Interviewer: The target is a DUF2695 domain-containing protein from Pseudomonadota.

Target sequence: MKTALGSRVAFMKTEDRNRKNAWKAQQRQEAQSAFPLSNVLLESLFQSVETRVENEGCDHTYRFTSGWLSDHQLASTPVLDWLAEHGGFCDCEVVANARDHWEQNK

Starting minibinder: GNGEERIIPRISPEDKEKFKVYLEKVDENRDEKYKKMSPRMKEVLLEIKRGVDRGAVRVPASEEKIFRYLLKLAREHYMDLLLQ

This is the structural model for those sequences.
């Protein structure tokens, strides 16, 4: 009884793990397809905003994010919309939330 | 000055439970994302806390994106618990 039951439980846990892993992989692929910029540019954006927030503080606007986009001659709307979708509603949240989303899915 | 339109987003019973579970993590000071939230986002989360049990969360229409993001966080937290 214990051996047969233990084998069935182990089999069911393996199948559950496989389904969870496949779901996570699909979520990551979907996230990557929605990135509005290359990973090189997103890394540069997040690093620049983080440095400015650490040195000067956040005024709870997009001032550093918008400045970076302007300096790179990038349209702001698609990037800001994506940042807001992932919790970046100001510079500190861009660094705290949107960067975390990107790091997990890049 | 307070003429901004308010909405009452629909909250399914399942999403109500997910918000409540996420709010426990927030109330216990265990959520790093909450610690870095702007005052604007924290205000929306407070409105969720006030109204989620009654299914009557009132948010300014301009803050609907923040409400949807907070629901996404609650859903992700719930999924993380299931996947542990």
């Amino acid at each position: 009884m214990k051996t047969a039951l233990g084998s069935r439980v182990a089999f069911m846990k393996t199948e559950d793990r496989n389904r969870k892993n496949a779901w996570k992989a699909q979520q990551r692929q979907e996230a990557q397809s929605a990135f509005p910029l290359s990973n090189v540019l997103l890394e540069s954006l997040f690093q620049s905003v983080e440095t400015r927030v650490e040195n000067e503080g956040c005024d709870h606007t997009y001032r550093f994010t918008s400045g970076w986009l302007s300096d790179h001659q990038l349209a702001s709307t698609p990037v800001l919309d994506w940042l807001a979708e992932h919790g970046g509603f100001c510079d500190c949240e861009v660094v705290a939330n949107a960067r975390d989303h990107w790091e997990q899915n890049k | 000055g307070n003429g901004e339109e308010r909405i009452i987003p629909r909250i399914s019973p399942e999403d109500k439970e997910k918000f409540k579970v996420y709010l426990e993590k927030v109330d216990e000071n265990r959520d790093e994302k909450y610690k870095k939230m702007s005052p604007r986002m924290k205000e929306v989360l407070l409105e969720i806390k006030r109204g989620v049990d009654r299914g009557a969360v009132r948010v300014p229409a301009s803050e609907e994106k923040i409400f949807r993001y907070l629901l996404k966080l609650a859903r992700e937290h719930y999924m993380d618990l299931l996947l542990q």

Designer: All structures and effects here are computed predictions, judged at the interface, rather than measurements.

Interviewer: The first mutant is K65L/Y69W. Binder Lys65 grazes target Asp81 and Phe89, while binder Tyr69 rests against target His86, Gly87 and Phe89. What happens?

Designer: The modelled interaction gets much weaker, with no reliable bound arrangement. Either swap in helix 3 could be responsible. The starting sequence remains the working design.

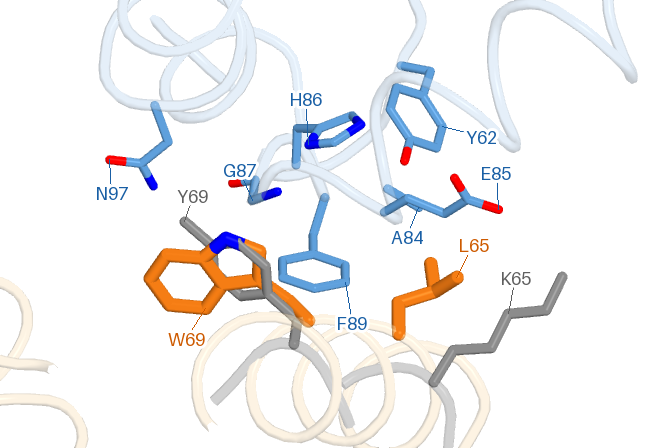
K65L/Y69W near target His86, Gly87 and Phe89, with old side chains gray, new ones orange and target residues blue. Here and below, any dashes link polar atoms that lie close in one sampled model; only those that persist from model to model count as bonds in the text.

Interviewer: What about L45F/I48V? Neither of these helix 2 residues keeps contact with the target.

Designer: This mutant is more likely to bind, by the model, and becomes the working design. Neither new residue makes lasting contact, and binder Lys33 loses its salt bridge to target Asp100, so the contacts don't explain the gain.

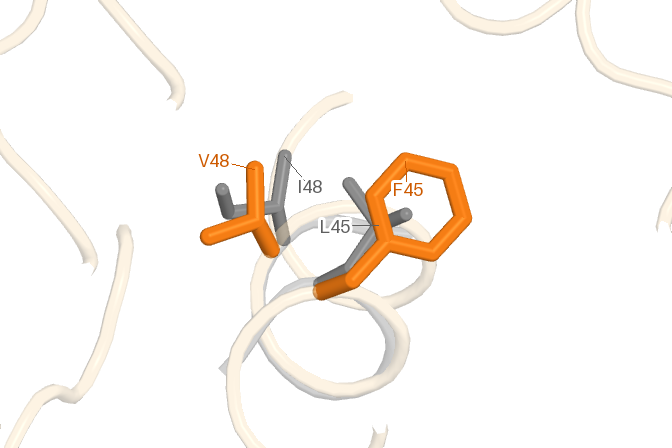
L45F/I48V, with no target residue near enough to show.

Interviewer: In M41G/L83I, binder Met41 starts against target Phe89. Binder Leu83 lies against target Lys20 and Trp23, with a backbone hydrogen bond to that lysine.

Designer: The pair is predicted to diminish binding. Ile83 keeps both neighbours but loses the hydrogen bond, and Gly41 only brushes target Glu93. Lost hydrophobic cover on Phe89 may matter, though the swaps aren't separated.

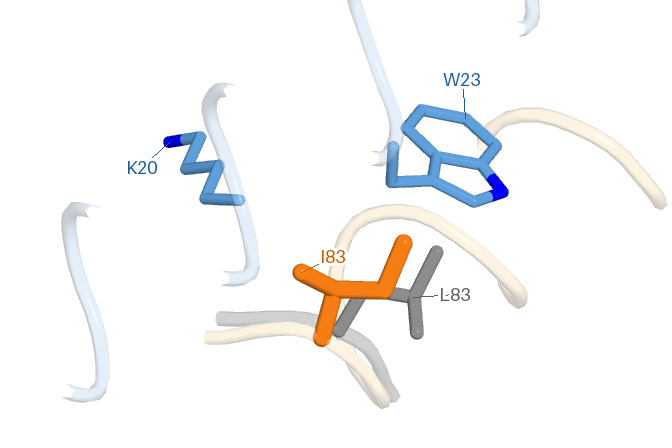
L83I beside target Lys20 and Trp23, with the old binder overlaid on the new pose.

Interviewer: And M41Q alone, putting a polar side chain where methionine meets target Phe89?

Designer: The modelled interaction gets weaker. Gln41 touches target Glu93 and hydrogen-bonds to target Asn97 and the Gly87 backbone, while binder Arg40 gains a salt bridge to Glu93. These polar contacts apparently don't repay the lost packing against the aromatic ring.

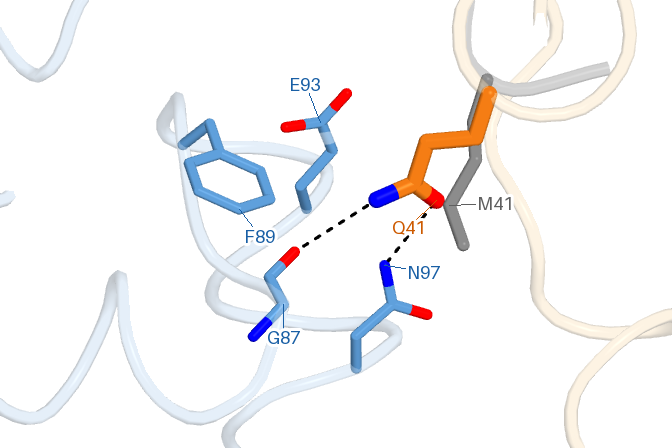
M41Q among target Gly87, Phe89, Glu93 and Asn97, with the old binder overlaid on the new pose.

Interviewer: Y69K replaces the binder ring lying across target His86, Gly87 and Phe89. How does it fare?

Designer: It is far less likely to bind, by the model, which finds no convincing placement. A flexible, charged lysine probably can't replace tyrosine's broad, flat surface.

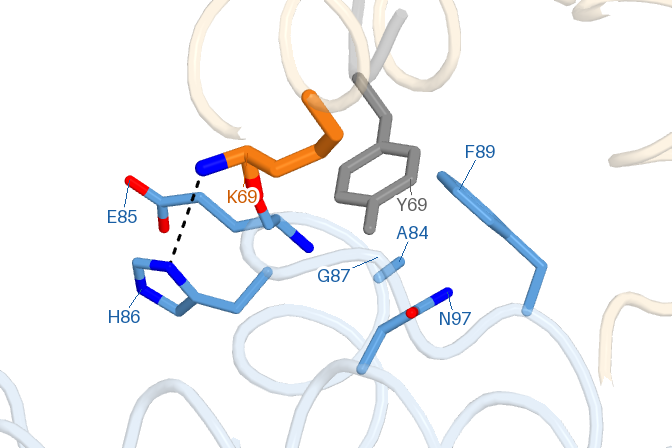
Y69K near target His86, Gly87 and Phe89.

Interviewer: V59I/P60K changes two binder loop residues without lasting target contacts. What follows?

Designer: Predicted binding is essentially unchanged, so the working design stays. Neither new residue engages the target, which may explain the tolerance.

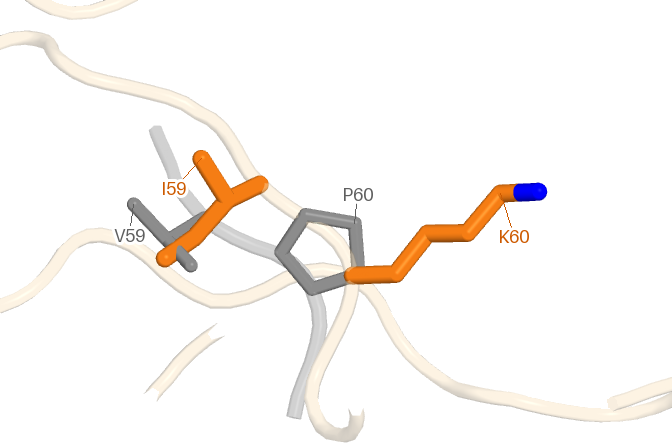
V59I/P60K, with no target residue close enough to draw.

Interviewer: M41I/P60K combines that loop lysine with a swap of the methionine on target Phe89.

Designer: The modelled interaction weakens. Ile41 touches target Phe89 and Glu93, while Lys60 stays unengaged. Since P60K was tolerated in the previous pair, I suspect branched isoleucine fits less well than flexible methionine, but it isn't isolated.

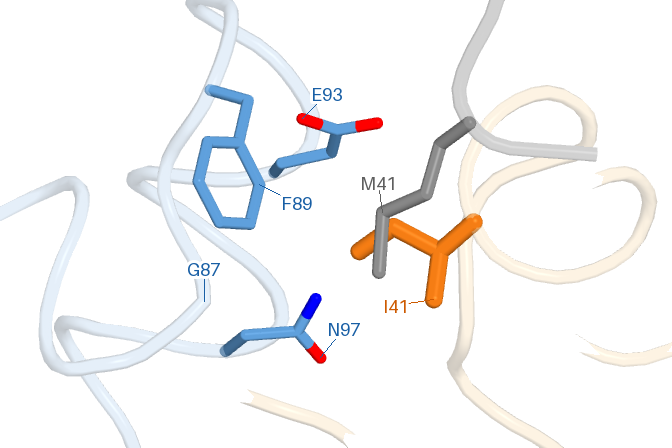
M41I near target Gly87, Phe89, Glu93 and Asn97.

Interviewer: What does Y69W do alone, enlarging the ring against target His86, Gly87 and Phe89?

Designer: It is predicted to diminish binding. Trp69 keeps those contacts and also reaches target Asn97, so touching more isn't enough. Tyrosine's size or hydroxyl may suit this patch better.

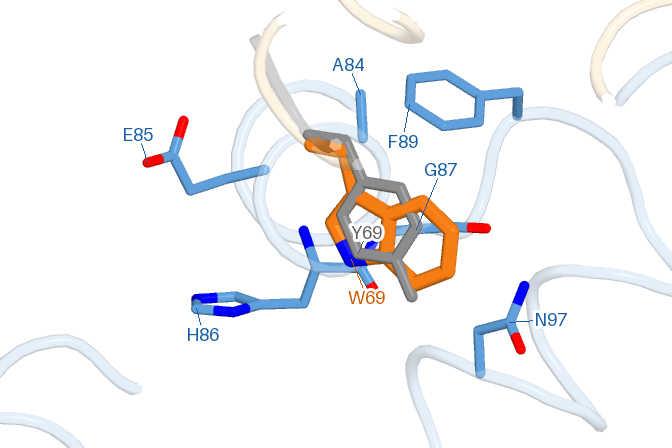
Y69W beside target His86, Gly87, Phe89 and Asn97.

Interviewer: Take S38N/L83R. Binder Ser38 nestles against target Glu93 and hydrogen-bonds to it, and binder Leu83 meets target Lys20 and Trp23.

Designer: Predicted binding falls sharply, leaving no dependable complex. Asparagine may be too large for serine's place, or arginine may be repelled by target Lys20.

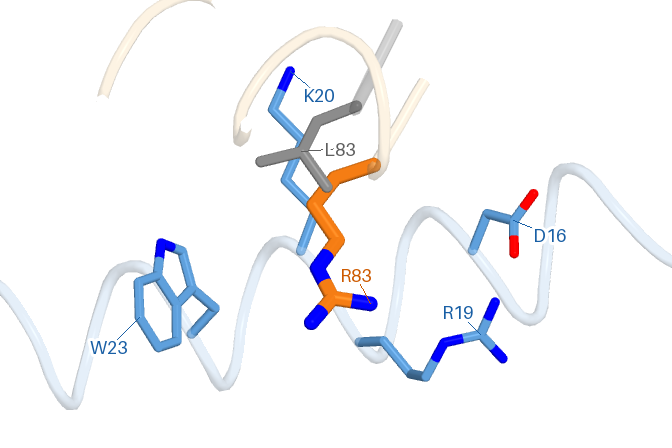
L83R near target Asp16, Arg19, Lys20 and Trp23.

Interviewer: And M41R, which brings a positive charge to the binder's contact with target Phe89?

Designer: By the model, this mutant is much less likely to bind, and its placement is uncertain. Although target Glu93 is nearby, burying a charge against Phe89 is probably costly.

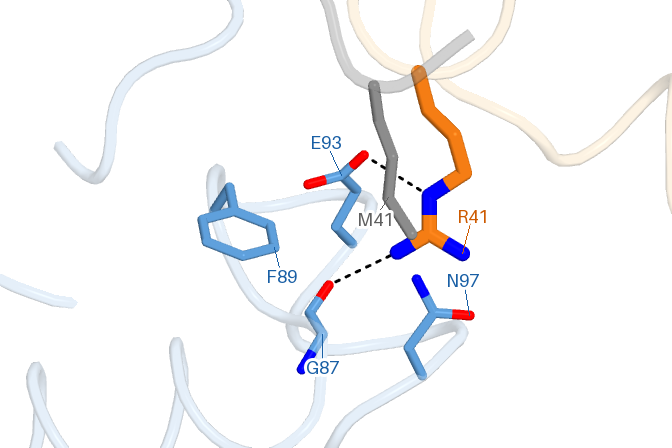
M41R near target Gly87, Phe89, Glu93 and Asn97.

Interviewer: V21A/K33V alters binder helix 1 and a loop. Neither position holds a target contact in the working design.

Designer: The modelled interaction gets much stronger, and both swaps are carried forward. Neither Ala21 nor Val33 touches the target consistently, so contacts offer no explanation. An effect on the binder's own shape is possible.

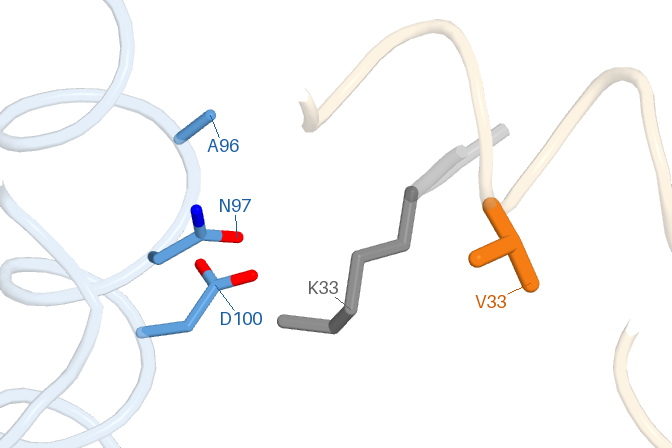
K33V near target Ala96, Asn97 and Asp100.

Interviewer: How about Y69G/L83M? The binder's tyrosine covers target His86, Gly87 and Phe89, and its leucine meets target Lys20 and Trp23.

Designer: Together they are predicted to diminish binding greatly, and no trustworthy pose emerges. Losing the ring is the likelier cause, given the other Tyr69 mutants, though Met83 may contribute.

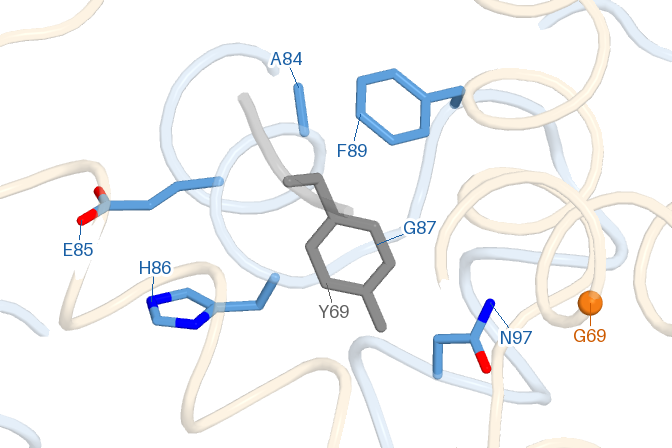
Y69G near target His86, Gly87 and Phe89, with the mutant overlaid on the earlier pose.

Interviewer: M37I changes a binder loop residue that only skims target Glu93. What is the effect?

Designer: The modelled interaction becomes far weaker, with no clear docking position. So slight a contact doesn't explain that. Perhaps branching near the backbone distorts the loop carrying binder Ser38.

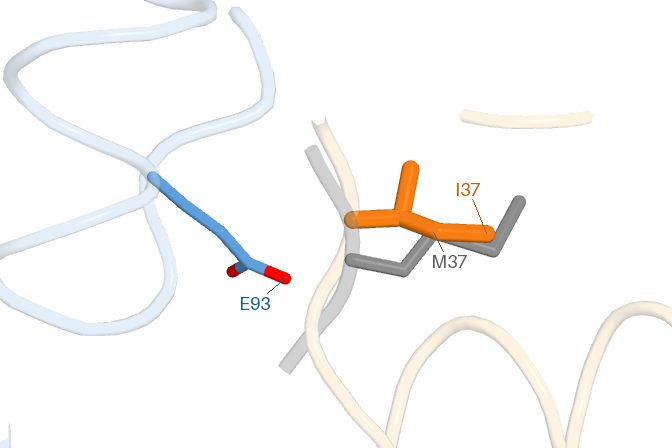
M37I beside target Glu93.

Interviewer: Y34P is in the same loop, where binder Tyr34 has no persistent target contact.

Designer: It is predicted to boost binding and joins the working design. Pro34 just grazes target Asn97, but binder Lys35 gains a backbone hydrogen bond to that residue. Lys35 also settles against target Asp100, taking over a salt bridge from binder Lys36. Proline's restricted backbone may hold the loop in a favorable shape.

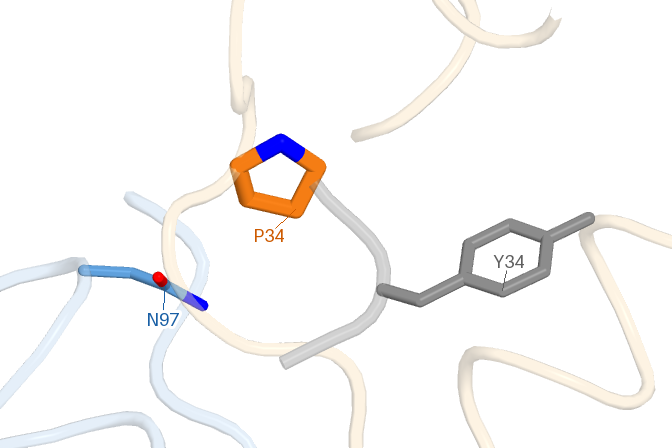
Y34P beside target Asn97, with the old binder overlaid on the new pose.

Interviewer: Consider K36I/S38A. Binder Lys36 lies against target Cys92 and Ala96, with a backbone hydrogen bond to target Asn97. Binder Ser38 hydrogen-bonds to target Glu93 through both backbone and side chain.

Designer: The model makes this mutant far less likely to bind and cannot place it reliably. Alanine lacks the hydroxyl that engages Glu93, and isoleucine may disturb the loop. Either could account for the loss.

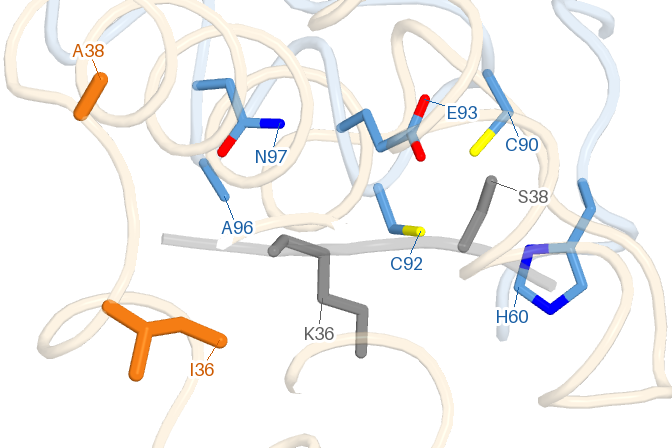
K36I/S38A near target Cys92, Glu93, Ala96 and Asn97, with the mutant overlaid on the earlier pose.

Interviewer: And R40I/K72Q? Binder Arg40 hydrogen-bonds to the backbone of target Phe89, and binder Lys72 to target His86 and the Glu85 backbone.

Designer: The modelled interaction is much weaker, without a credible bound structure. Isoleucine's side chain can't donate a hydrogen bond, and glutamine is shorter than lysine and uncharged, so either contact may fail.

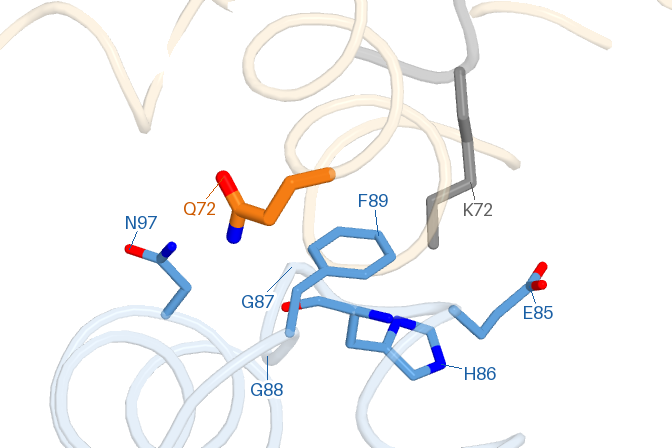
K72Q near target Glu85 and His86, with the mutant overlaid on the earlier pose.

Interviewer: Which design comes out best overall?

Designer: The one carrying V21A/K33V/Y34P/L45F/I48V. Its interface is confidently predicted, and its modelled interaction is much stronger than at the start.

Final sequence: GNGEERIIPRISPEDKEKFKAYLEKVDENRDEVPKKMSPRMKEVFLEVKRGVDRGAVRVPASEEKIFRYLLKLAREHYMDLLLQ

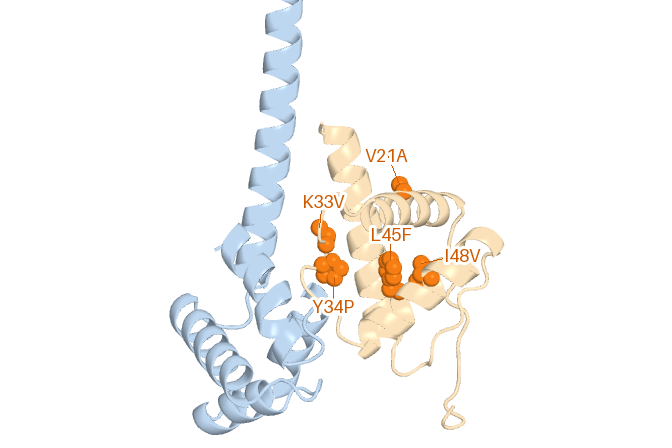
The final complex, with the target pale blue, the binder pale orange and side chains changed from the start as orange spheres.

Interviewer: So what does this target want from a binder?

Designer: The predictions favor close hydrophobic packing around target Phe89, supplied by binder Met41, Ile66 and Tyr69. Position 41 does best with flexible, nonpolar methionine, and position 69 with a tyrosine-sized ring. Binder Leu83 adds a nonpolar contact with target Trp23, though it was never swapped alone.

Around that core, they favor keeping hydrogen-bond donors and positive charges: binder Ser38 at target Glu93, Lys35 at target Asp100, Lys65 at target Asp81, and Arg40 and Lys72 at the target's backbone. Their individual contributions remain unresolved.

They disfavor charge at binder positions 41 and 69, a polar residue at 41, a larger ring at 69 and isoleucine at 37. The predicted gains all came from positions with little direct contact, which suggests preserving the contact residues while tuning the loop and helices that present them.